How can an antibody cover exposed hydrophobic groups while satisfying the charged and polar groups around them? That is the problem posed by this largely helical site on anaphase-promoting complex subunit 5 from Rhodosorus marinus, where leucine, proline and phenylalanine lie among arginines, glutamates and histidines.

The target sequence, possibly one domain of the protein: MLAKIHLFLGQQHEALLKIRQITPFALNALPCRYRGEHHLTHAMCMAESDGHAYEEIVAELDRARTSFEKASYLTGYLETEILAAKTADRFSKQKERDQAAREARSISKRIGAAARKLPMVELGRLLSLAAMN

The starting antibody Fv: VH: QVQLVESGGGVVQPGRSLRLSCAASGFTFSDYNMHWVRQTTGKGLEWVAIIIADGNKTYYADSVKGRLTISRDNSKNTLYLQMNSLRVEDTALYYCARLYNPFQLSPSDRPIWGQGTMVTVSS VL: DIQMTQSPSTLSASVGDRVTITCRASQSVDDYLAWYQQKPGKAPNLLIYKASYLQSGVPSRFSGSGSGTEFTLTISSLQPDDFATYYCQQMDQLITFGQGTRVEIK

The predicted pose of the binder on its target:
């Protein structure tokens, strides 16, 4: 959670410090929502760093997805699919991008009013990617 | 240029105490969790302890709980291991280490090991 | 603590052989497992992290696989430089190393 707050405040270095300090056994003691936020933030940091394969980033996104699903935290699930689409786009994985964009739209419809809390730029970009198919 | 240098090893009798130090250089010490790992001659590696980067949390292997204490001084870039009530089975080469963390994000987060300092506990 | 058991304890092989080392956990460690190589008189070097990802600078003949309780390190074509002891290390429940596998070149 602290790392995600640092990313939203544009403090990428502080976000990396927090991720670096977390151990799996400390993470395993947290509720599923917070484990999901950790994996999502870790995937964000990897996507912005050099030296990570697409498959490594996707593995962390899958963990975030699973954790948010167990927590019934649809907002986190939606954020995860938006990042999956962005990541797939950056690695020229067109099929995977389109699939993630479709899933994000489906989740957004299920959330209703809660989806309006997403940054409009990110939702608009995701819808634009889906429209290109 | 990234370096960990252990010191404070020696020969001691059972039941005595010893304090190991590890001087870190070439990286921002306060950003990283740090570990002690020991290795017996001709035997495998055994993890001893971890201290979190800010020093607020510590974890220990069951074999050393209550006898060994990890600490750090971030202003001096130094890691410590206070070893009390030493036993013959504590005889080992003690490494200071920055170990693998599955949430590593870049090559600069790679594991770093010192050369080790020898602790011999014998009558 | 989680027990990590490696097999075999010692392995003799010729240059060019395919070498397989296994590591078994007493309970699931997910994919939070690393493989290290240690040569005599040297500190361990990381080869594989998160069960299957090759650390930067490690030759591509090394690979890792597995999840949960069973993990494998493979050297596809053994080279003279690969004589060493290999350790697995889990980080899911504190930290535990396997007892090591010594690879000897015939």
């Amino acid at each position: 959670m602290l790392a995600k707050i640092h990313l939203f405040l544009g403090q990428q270095h502080e976000a990396l410090l927090k991720i670096r300090q977390i151990t799996p056994f400390a993470l395993n003691a947290l509720p599923c929502r917070y484990r999901g936020e950790h994996h999502l933030t870790h995937a964000m940091c990897m996507a912005e760093s050099d030296g990570h394969a697409y498959e490594e980033i996707v593995a962390e996104l899958d963990r975030a997805r699973t954790s948010f699903e167990k927590a019934s935290y649809l907002t986190g699930y939606l954020e995860t699919e938006i990042l999956a689409a962005k990541t797939a786009d950056r690695f020229s994985k067109q099929k995977e991008r389109d699939q993630a964009a479709r899933e994000a739209r489906s989740i957004s419809k299920r959330i209703g009013a809660a989806a309006r809390k997403l940054p409009m730029v990110e939702l608009g970009r995701l819808l634009s990617l889906a429209a290109m198919n | 240029q990234v370096q960990l240098v252990e010191s404070g090893g020696g020969v001691v009798q059972p039941g005595r105490s010893l304090r190991l130090s590890c001087a870190a250089s070439g990286f921002t010490f306060s950003d990283y969790n740090m570990h002690w790992v020991r290795q017996t001659t001709g035997k495998g590696l055994e993890w001893v302890a971890i201290i979190i980067a800010d020093g607020n949390k510590t974890y220990y292997a069951d074999s050393v709980k209550g006898r060994l204490t990890i600490s750090r001084d971030n202003s001096k870039n130094t890691l410590y291991l206070q070893m009390n009530s030493l036993r013959v089975e504590d005889t080992a080469l003690y490494y200071c280490a920055r170990l693998y963390n599955p949430f590593q994000l870049s090559p600069s987060d790679r594991p770093i090991w010192g050369q080790g300092t020898m602790v011999t506990v014998s009558s | 603590d989680i027990q990590m058991t490696q097999s075999p304890s010692t392995l003799s092989a010729s240059v060019g052989d395919r070498v397989t080392i296994t590591c078994r956990a007493s309970q699931s460690v997910d994919d939070y497992l690393a493989w290290y190589q240690q040569k005599p008189g040297k500190a361990p070097n990381l080869l594989i992290y998160k069960a299957s990802y090759l650390q930067s600078g490690v030759p591509s003949r090394f690979s890792g696989s597995g999840s949960g309780t069973e993990f494998t390190l493979t050297i596809s074509s053994l080279q003279p430089d690969d004589f060493a002891t290999y350790y697995c290390q889990q980080m899911d429940q504190l930290i535990t190393f396997g007892q090591g596998t010594r690879v000897e070149i015939k």

Numbering runs sequentially along each chain and follows no antibody scheme. All structures and outcomes here are computed predictions, so real binding may differ.

## Mutant 1

Light-chain Y53 rests against target E56, and light-chain D92 hydrogen-bonds to target N28. What happens with Y53→F and D92→N?

Result: Predicted binding is improved, and this becomes the working design. Light-chain F53 lies against target E55 and E56, while light-chain N92 bonds to target N28 through both side chain and backbone. Either gain could explain the improvement.

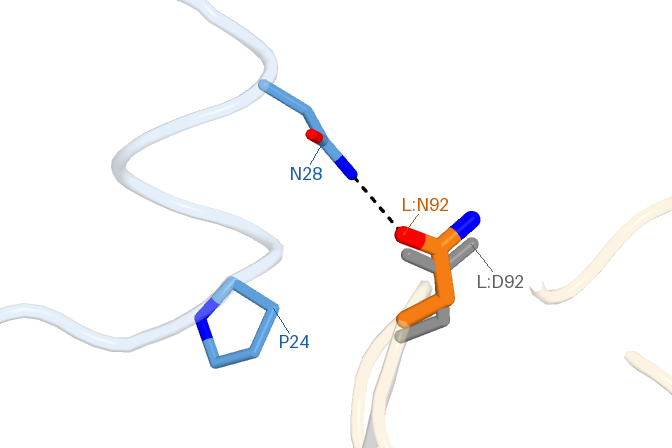
Light-chain D92→N, with the old side chain in gray, the new one in orange, and target P24 and N28 in blue. In every panel, a dashed line is a polar contact in that particular model; the text counts only contacts that most of the models share.

## Mutant 2

Heavy-chain L105, in CDR-H3, touches target L16, I19, H42 and C45, and its backbone bonds to target S49 and H52. Does the isomer swap L105→I matter?

Result: The mutation is predicted to be advantageous and is carried forward. Isoleucine keeps target L16, I19, C45 and H52 as partners but adds none, so contacts alone do not explain the gain. Branching nearer the backbone may steady the loop.

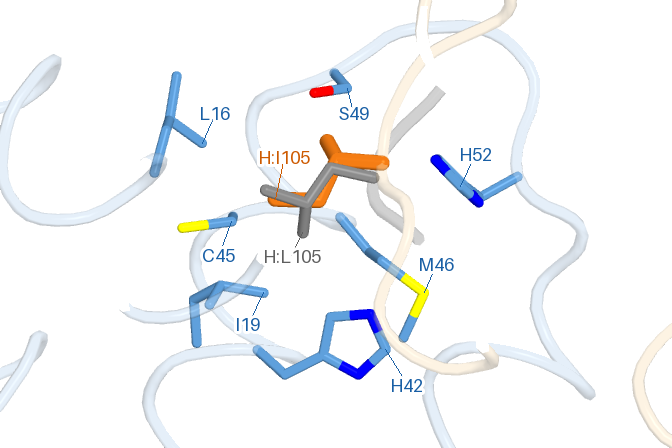
Heavy-chain L105→I among target L16, I19, H42, C45 and H52.

## Mutant 3

Heavy-chain I105 sits against target L16, I19 and C45, light-chain Y49 hydrogen-bonds to target E56, and light-chain F53 touches target E55 and E56. What follows from I105→R, Y49→L and F53→I?

Result: Predicted binding is greatly reduced, and the mutant is dropped. The complex cannot be modelled reliably. Placing a charge among hydrophobic residues is a plausible cause, as is removing the aromatic rings beside target E56.

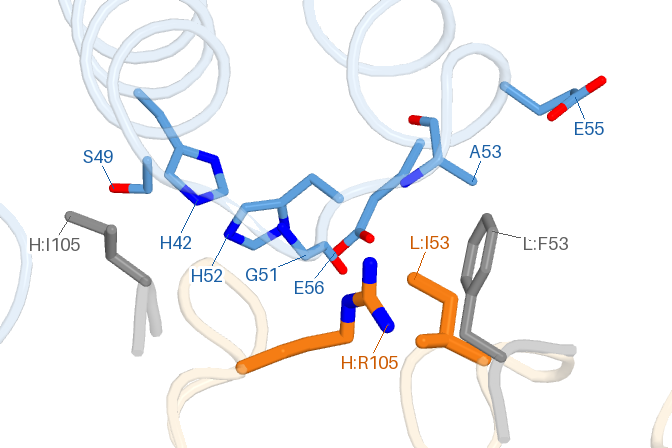
Heavy-chain I105→R and light-chain F53→I, overlaid on the earlier design's pose near target H42, H52, E55 and E56.

## Mutant 4

Light-chain Y32 leans on target P24, and light-chain N92 hydrogen-bonds to target N28. How do the aliphatic replacements Y32→L and N92→V fare?

Result: The pair is predicted to be severely damaging and is not kept. The leucine still reaches target P24, but the valine only grazes target P24, F25 and N28. The lost hydrogen bond may matter, and leucine may fit proline less well than a flat ring does.

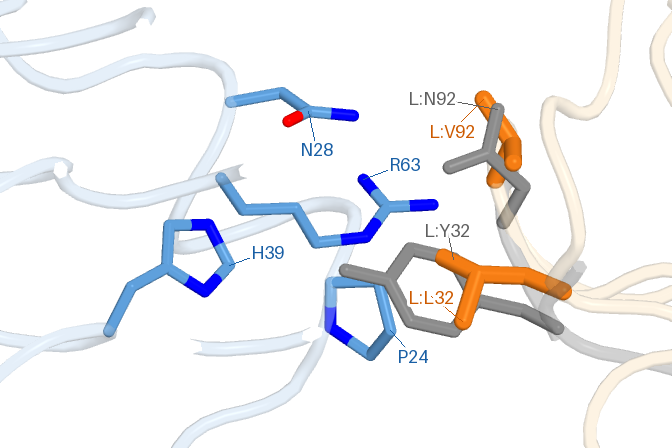
Light-chain Y32→L and N92→V with target P24, N28, H39 and R63.

## Mutant 5

Light-chain D31 forms a salt bridge with target R63, while light-chain F53 lies along target E55 and E56. What do D31→E and F53→K do?

Result: Predicted binding is essentially unchanged, and the working design stands. The glutamate keeps the bridge but approaches the like charge of target E60, and the lysine hardly reaches target E56. Elsewhere, light-chain Y49 loses target E56 while heavy-chain N101 gains a bond to the target I19 backbone, so gains and losses may cancel.

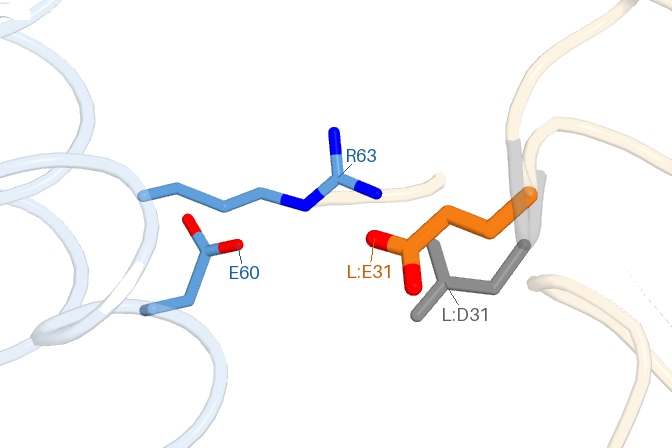
Light-chain D31→E beside target E60 and R63.

## Mutant 6

Heavy-chain I52 touches target Q21, light-chain M91 rests on target P24, and light-chain Q93 just brushes target F25. What comes of I52→Y, M91→A and Q93→Y?

Result: Predicted binding is improved, and all three enter the working design. Heavy-chain Y52 spans target Q21 to T23 and hydrogen-bonds to both the backbone and side chain of T23, while heavy-chain A53 and D54 gain bonds to target Q21. Light-chain Y93 settles against target F25, and light-chain A91 largely withdraws from target P24. The tyrosines probably supply the gain, though neither is tested alone.

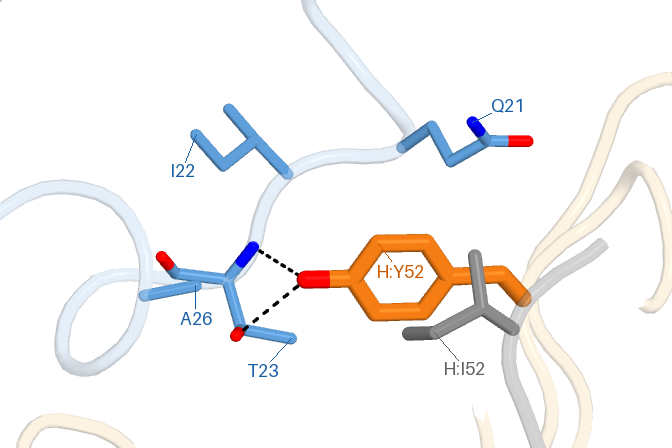
Heavy-chain I52→Y with target Q21, I22, T23 and A26.

## Mutant 7

Heavy-chain Y52 bonds to target T23, the heavy-chain A53 backbone bonds to target Q21, and heavy-chain I105 touches target L16, I19 and C45. What is the effect of Y52→F, A53→L and I105→V?

Result: Predicted binding is reduced, so the mutant is set aside. Phenylalanine, lacking the hydroxyl, loses the bonds to target T23. Leucine touches target Q21 without bonding to it, and the shorter valine misses target I19. Any of these losses could contribute.

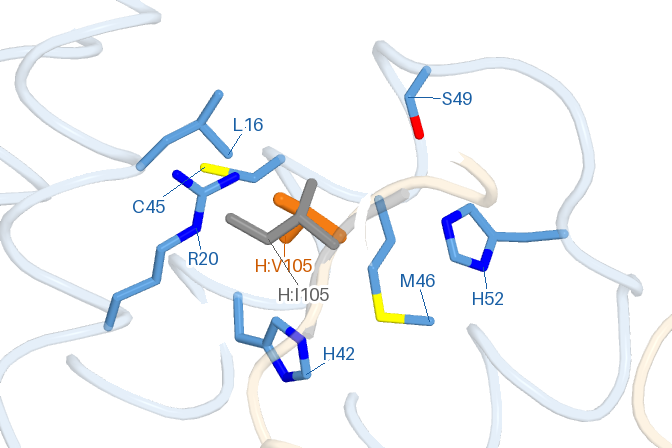
Heavy-chain I105→V near target L16, H42, C45 and H52.

## Mutant 8

Heavy-chain D109, in CDR-H3, makes a salt bridge with target R20. How does the design respond to D109→G?

Result: This mutation alone is predicted to be highly damaging and is discarded. Glycine makes no lasting target contact. Heavy-chain Y32 also loses target R20, and heavy-chain Q104 and I105 lose target H42 and I19 respectively. The charge pair probably organizes its surroundings, and glycine may also loosen the loop.

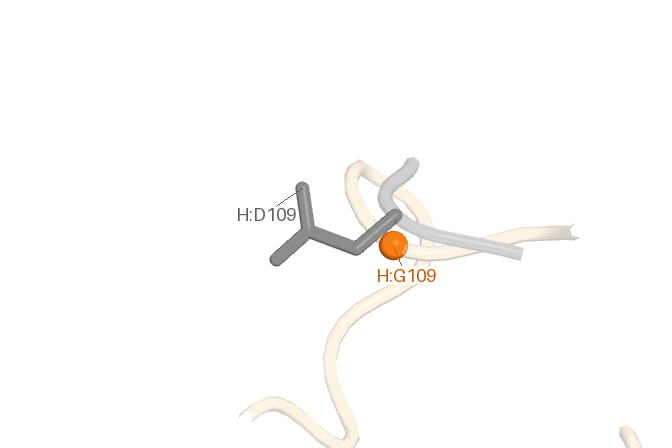
Heavy-chain D109→G, with the old binder overlaid on the new pose.

## Mutant 9

Heavy-chain S30, in CDR-H1, makes only glancing contact with target L17. What does S30→P change?

Result: Proline is predicted to be tolerated, but it is not adopted. Its contact with target L17 is just as faint, which suggests that this position contributes little.

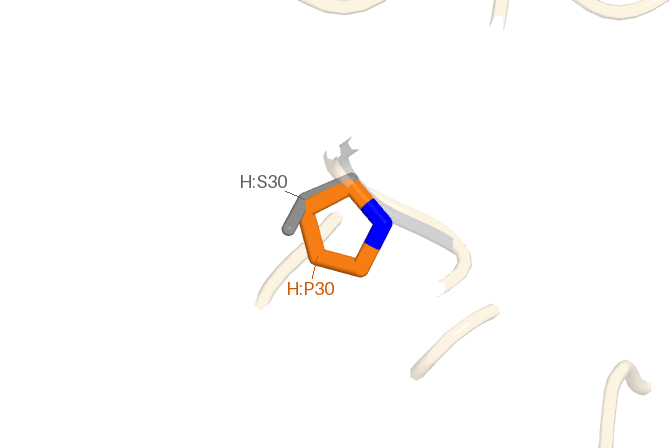
Close-up of heavy-chain S30→P.

## Mutant 10

Heavy-chain S30 grazes target L17, heavy-chain P102 sits on target P24, and light-chain N92 shares a backbone-to-backbone hydrogen bond with target F25. What about S30→V, P102→F and N92→W?

Result: Predicted binding is sharply reduced, and none is kept. The valine has no stable partner, the phenylalanine stays on target P24, and the tryptophan lies against target N28 without the backbone bond. Heavy-chain Y52 and A53 also lose hydrogen bonds, perhaps because the larger rings shift the interface.

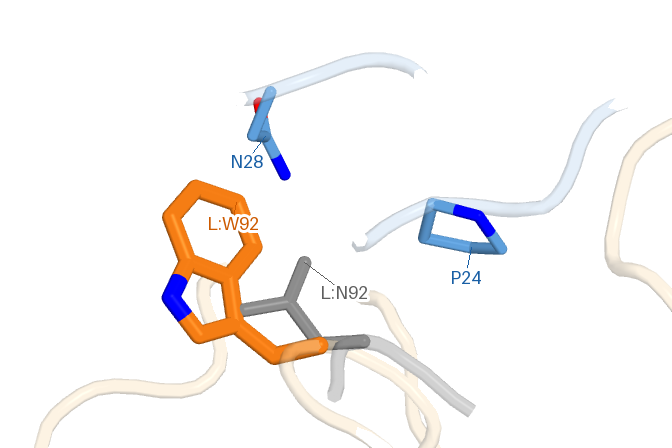
Light-chain N92→W beside target P24 and N28.

## Mutant 11

Heavy-chain N101 hydrogen-bonds to the backbone of target R20. Light-chain Y32 touches target P24 and bonds to target R63. How do N101→D and Y32→F behave?

Result: Together they are predicted to be very damaging, and both are dropped. No trustworthy placement of the antibody emerges. Aspartate cannot donate a hydrogen bond to a backbone carbonyl, and phenylalanine has no hydroxyl to offer arginine, so either could be responsible.

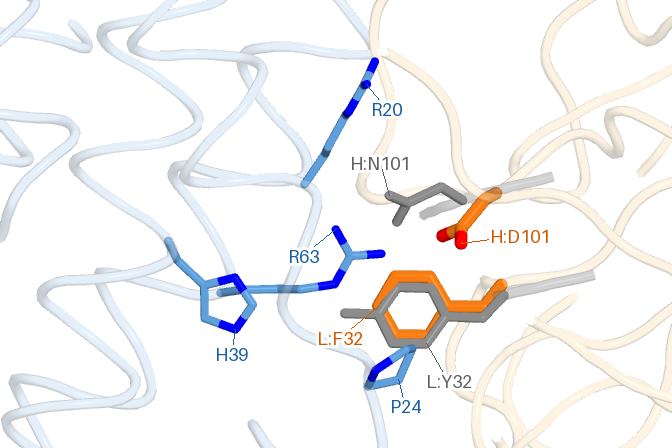
Light-chain Y32→F and heavy-chain N101→D with target R20, P24, H39 and R63.

## Mutant 12

Heavy-chain N33 and D54 both hydrogen-bond to target Q21, and heavy-chain I105 meets target L16, I19 and C45. Where do N33→D, D54→T and I105→Y lead?

Result: Predicted binding is greatly reduced, and the working design stays. The modelled arrangement is too uncertain to show contacts. The bonds around target Q21 may be disrupted, or tyrosine may be too bulky for the space that isoleucine fills.

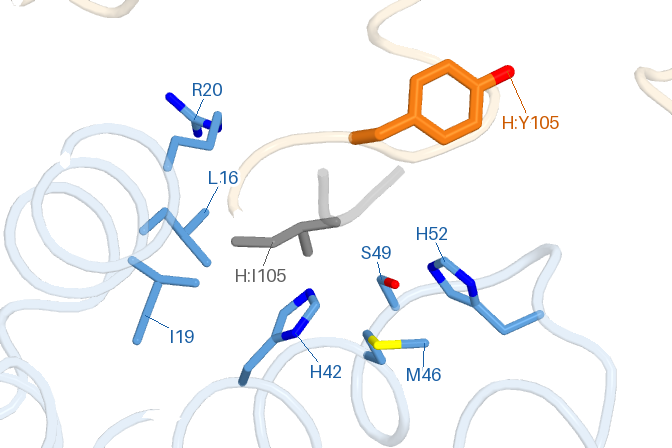
Heavy-chain I105→Y, overlaid on the earlier design's pose among target L16, I19, H42 and M46.

## Mutant 13

Heavy-chain D54 bonds to target Q21, heavy-chain N101 bonds to the target R20 backbone, and heavy-chain I105 occupies the patch around target I19. What happens with D54→T, N101→W and I105→L?

Result: The combination is predicted to be damaging and is left behind. Threonine keeps the hydrogen bonds and leucine still fills the patch, but tryptophan trades its predecessor's bond for contact with target T23. Heavy-chain Y52 loses its bond to that residue's backbone. These lost bonds may add to the cost of leucine, already less favored in mutant 2.

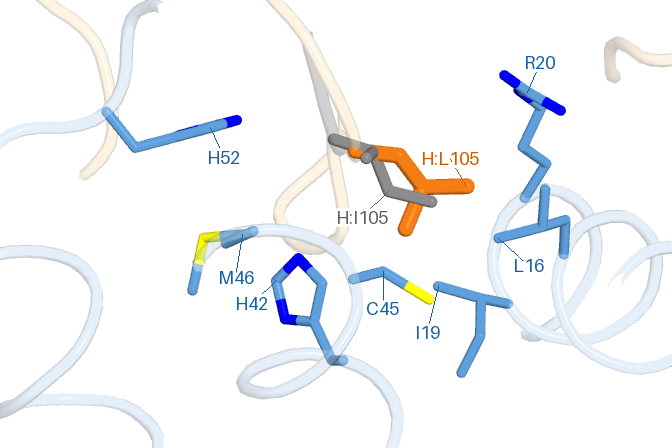
Heavy-chain I105→L with target L16, I19, R20 and C45.

## Mutant 14

Heavy-chain N101 bonds to the target R20 backbone, light-chain D31 pairs with target R63, and light-chain Y93 rests on target F25. How do N101→E, D31→Q and Y93→F fare?

Result: Predicted binding is strongly reduced, and the mutant is discarded. Phenylalanine holds its contact, but glutamate finds no steady partner and glutamine touches target R63 without a salt bridge. Heavy-chain N33 and Y52 also lose bonds to the target backbone, so the polar losses seem the likeliest cause.

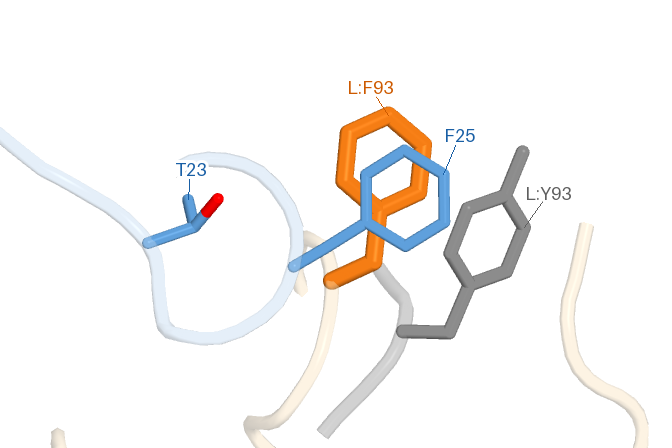
Light-chain Y93→F near target T23 and F25.

## Mutant 15

Light-chain K50 forms a salt bridge with target E60 and sits near the positive charge of target R63. What does K50→Y do?

Result: Predicted binding is about unchanged, and lysine stays. The tyrosine lies against target E56. That contact and relief from repulsion may offset the lost bridge.

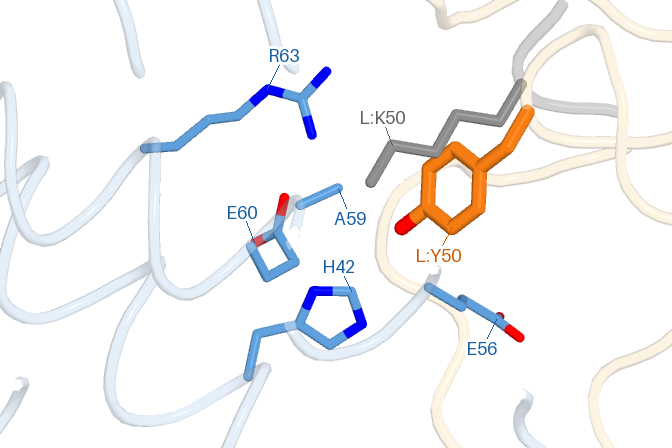
Light-chain K50→Y with target E56, A59, E60 and R63.

## Mutant 16

Heavy-chain I105 contacts target L16, I19 and C45, with backbone bonds to target S49 and H52. What follows from I105→P?

Result: Proline here is predicted to be severely damaging and is not retained. The backbone bonds persist, but the ring touches target I19 and R20 and no longer reaches L16 or C45. It probably underfills the hydrophobic patch and may reshape the loop.

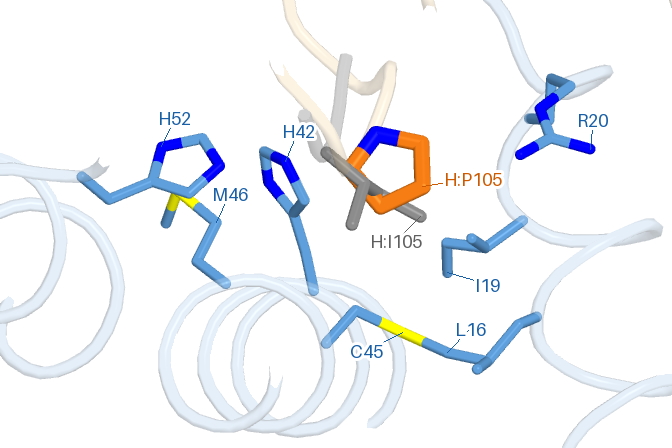
Heavy-chain I105→P among target L16, I19, R20 and C45.

## Mutant 17

Light-chain A91, in CDR-L3, scarcely reaches target P24. What is the effect of A91→F?

Result: The ring is predicted to be tolerated with no clear gain, so alanine remains. Phenylalanine contacts target T23, P24 and F25, but light-chain N92 loses its backbone bond to target F25, possibly cancelling the benefit.

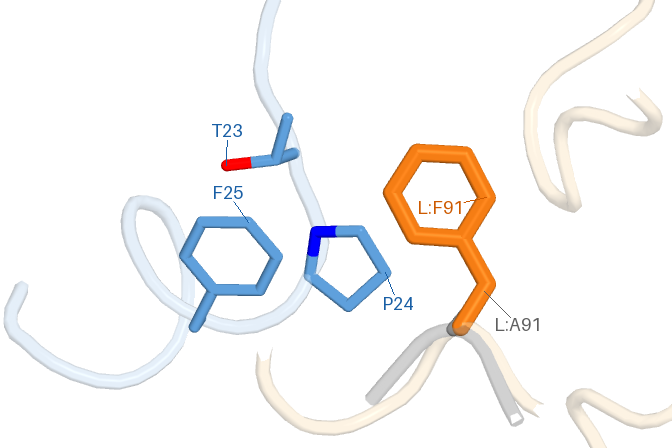
Light-chain A91→F beside target T23, P24 and F25.

## The final design

The best design overall is mutant 6, whose predicted binding is greatly improved over the start and whose interface is modelled with confidence. It carries heavy-chain I52→Y and L105→I, with light-chain Y53→F, M91→A, D92→N and Q93→Y.

Its sequence: VH: QVQLVESGGGVVQPGRSLRLSCAASGFTFSDYNMHWVRQTTGKGLEWVAIIYADGNKTYYADSVKGRLTISRDNSKNTLYLQMNSLRVEDTALYYCARLYNPFQISPSDRPIWGQGTMVTVSS VL: DIQMTQSPSTLSASVGDRVTITCRASQSVDDYLAWYQQKPGKAPNLLIYKASFLQSGVPSRFSGSGSGTEFTLTISSLQPDDFATYYCQQANYLITFGQGTRVEIK

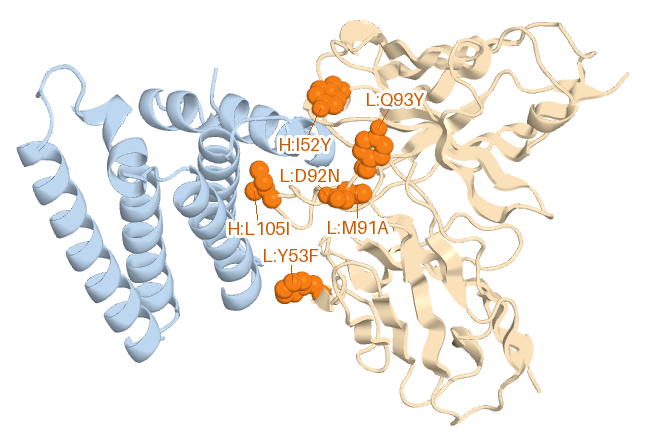
The final complex, with the target in pale blue, the binder in pale orange, and side chains that differ from the start as orange spheres.

## What does this target want from a binder?

The predictions most clearly favor two features of CDR-H3, each tested alone. One is the acidic heavy-chain D109 opposite target R20. The other is a branched hydrophobic side chain at heavy-chain 105 against target L16, I19 and C45, with isoleucine ahead of leucine. Nearby, heavy-chain F103 makes broad modelled contact, though it is never varied.

Combined mutations give less direct support for heavy-chain N33, Y52 and N101 as hydrogen-bond partners along target R20 to T23. They also suggest keeping aromatic light-chain Y32 and Y93 on target P24 and F25, a compact polar residue at light-chain 92, and an acid at light-chain 31 facing target R63. Heavy-chain 30 and light-chain 50 and 91 appear more forgiving.

The predictions disfavor removing the acid at heavy-chain 109 or putting proline at heavy-chain 105. More tentatively, they disfavor arginine or tyrosine at heavy-chain 105, acids at heavy-chain 101, and added bulk that disturbs the hydrogen bonds to the target backbone.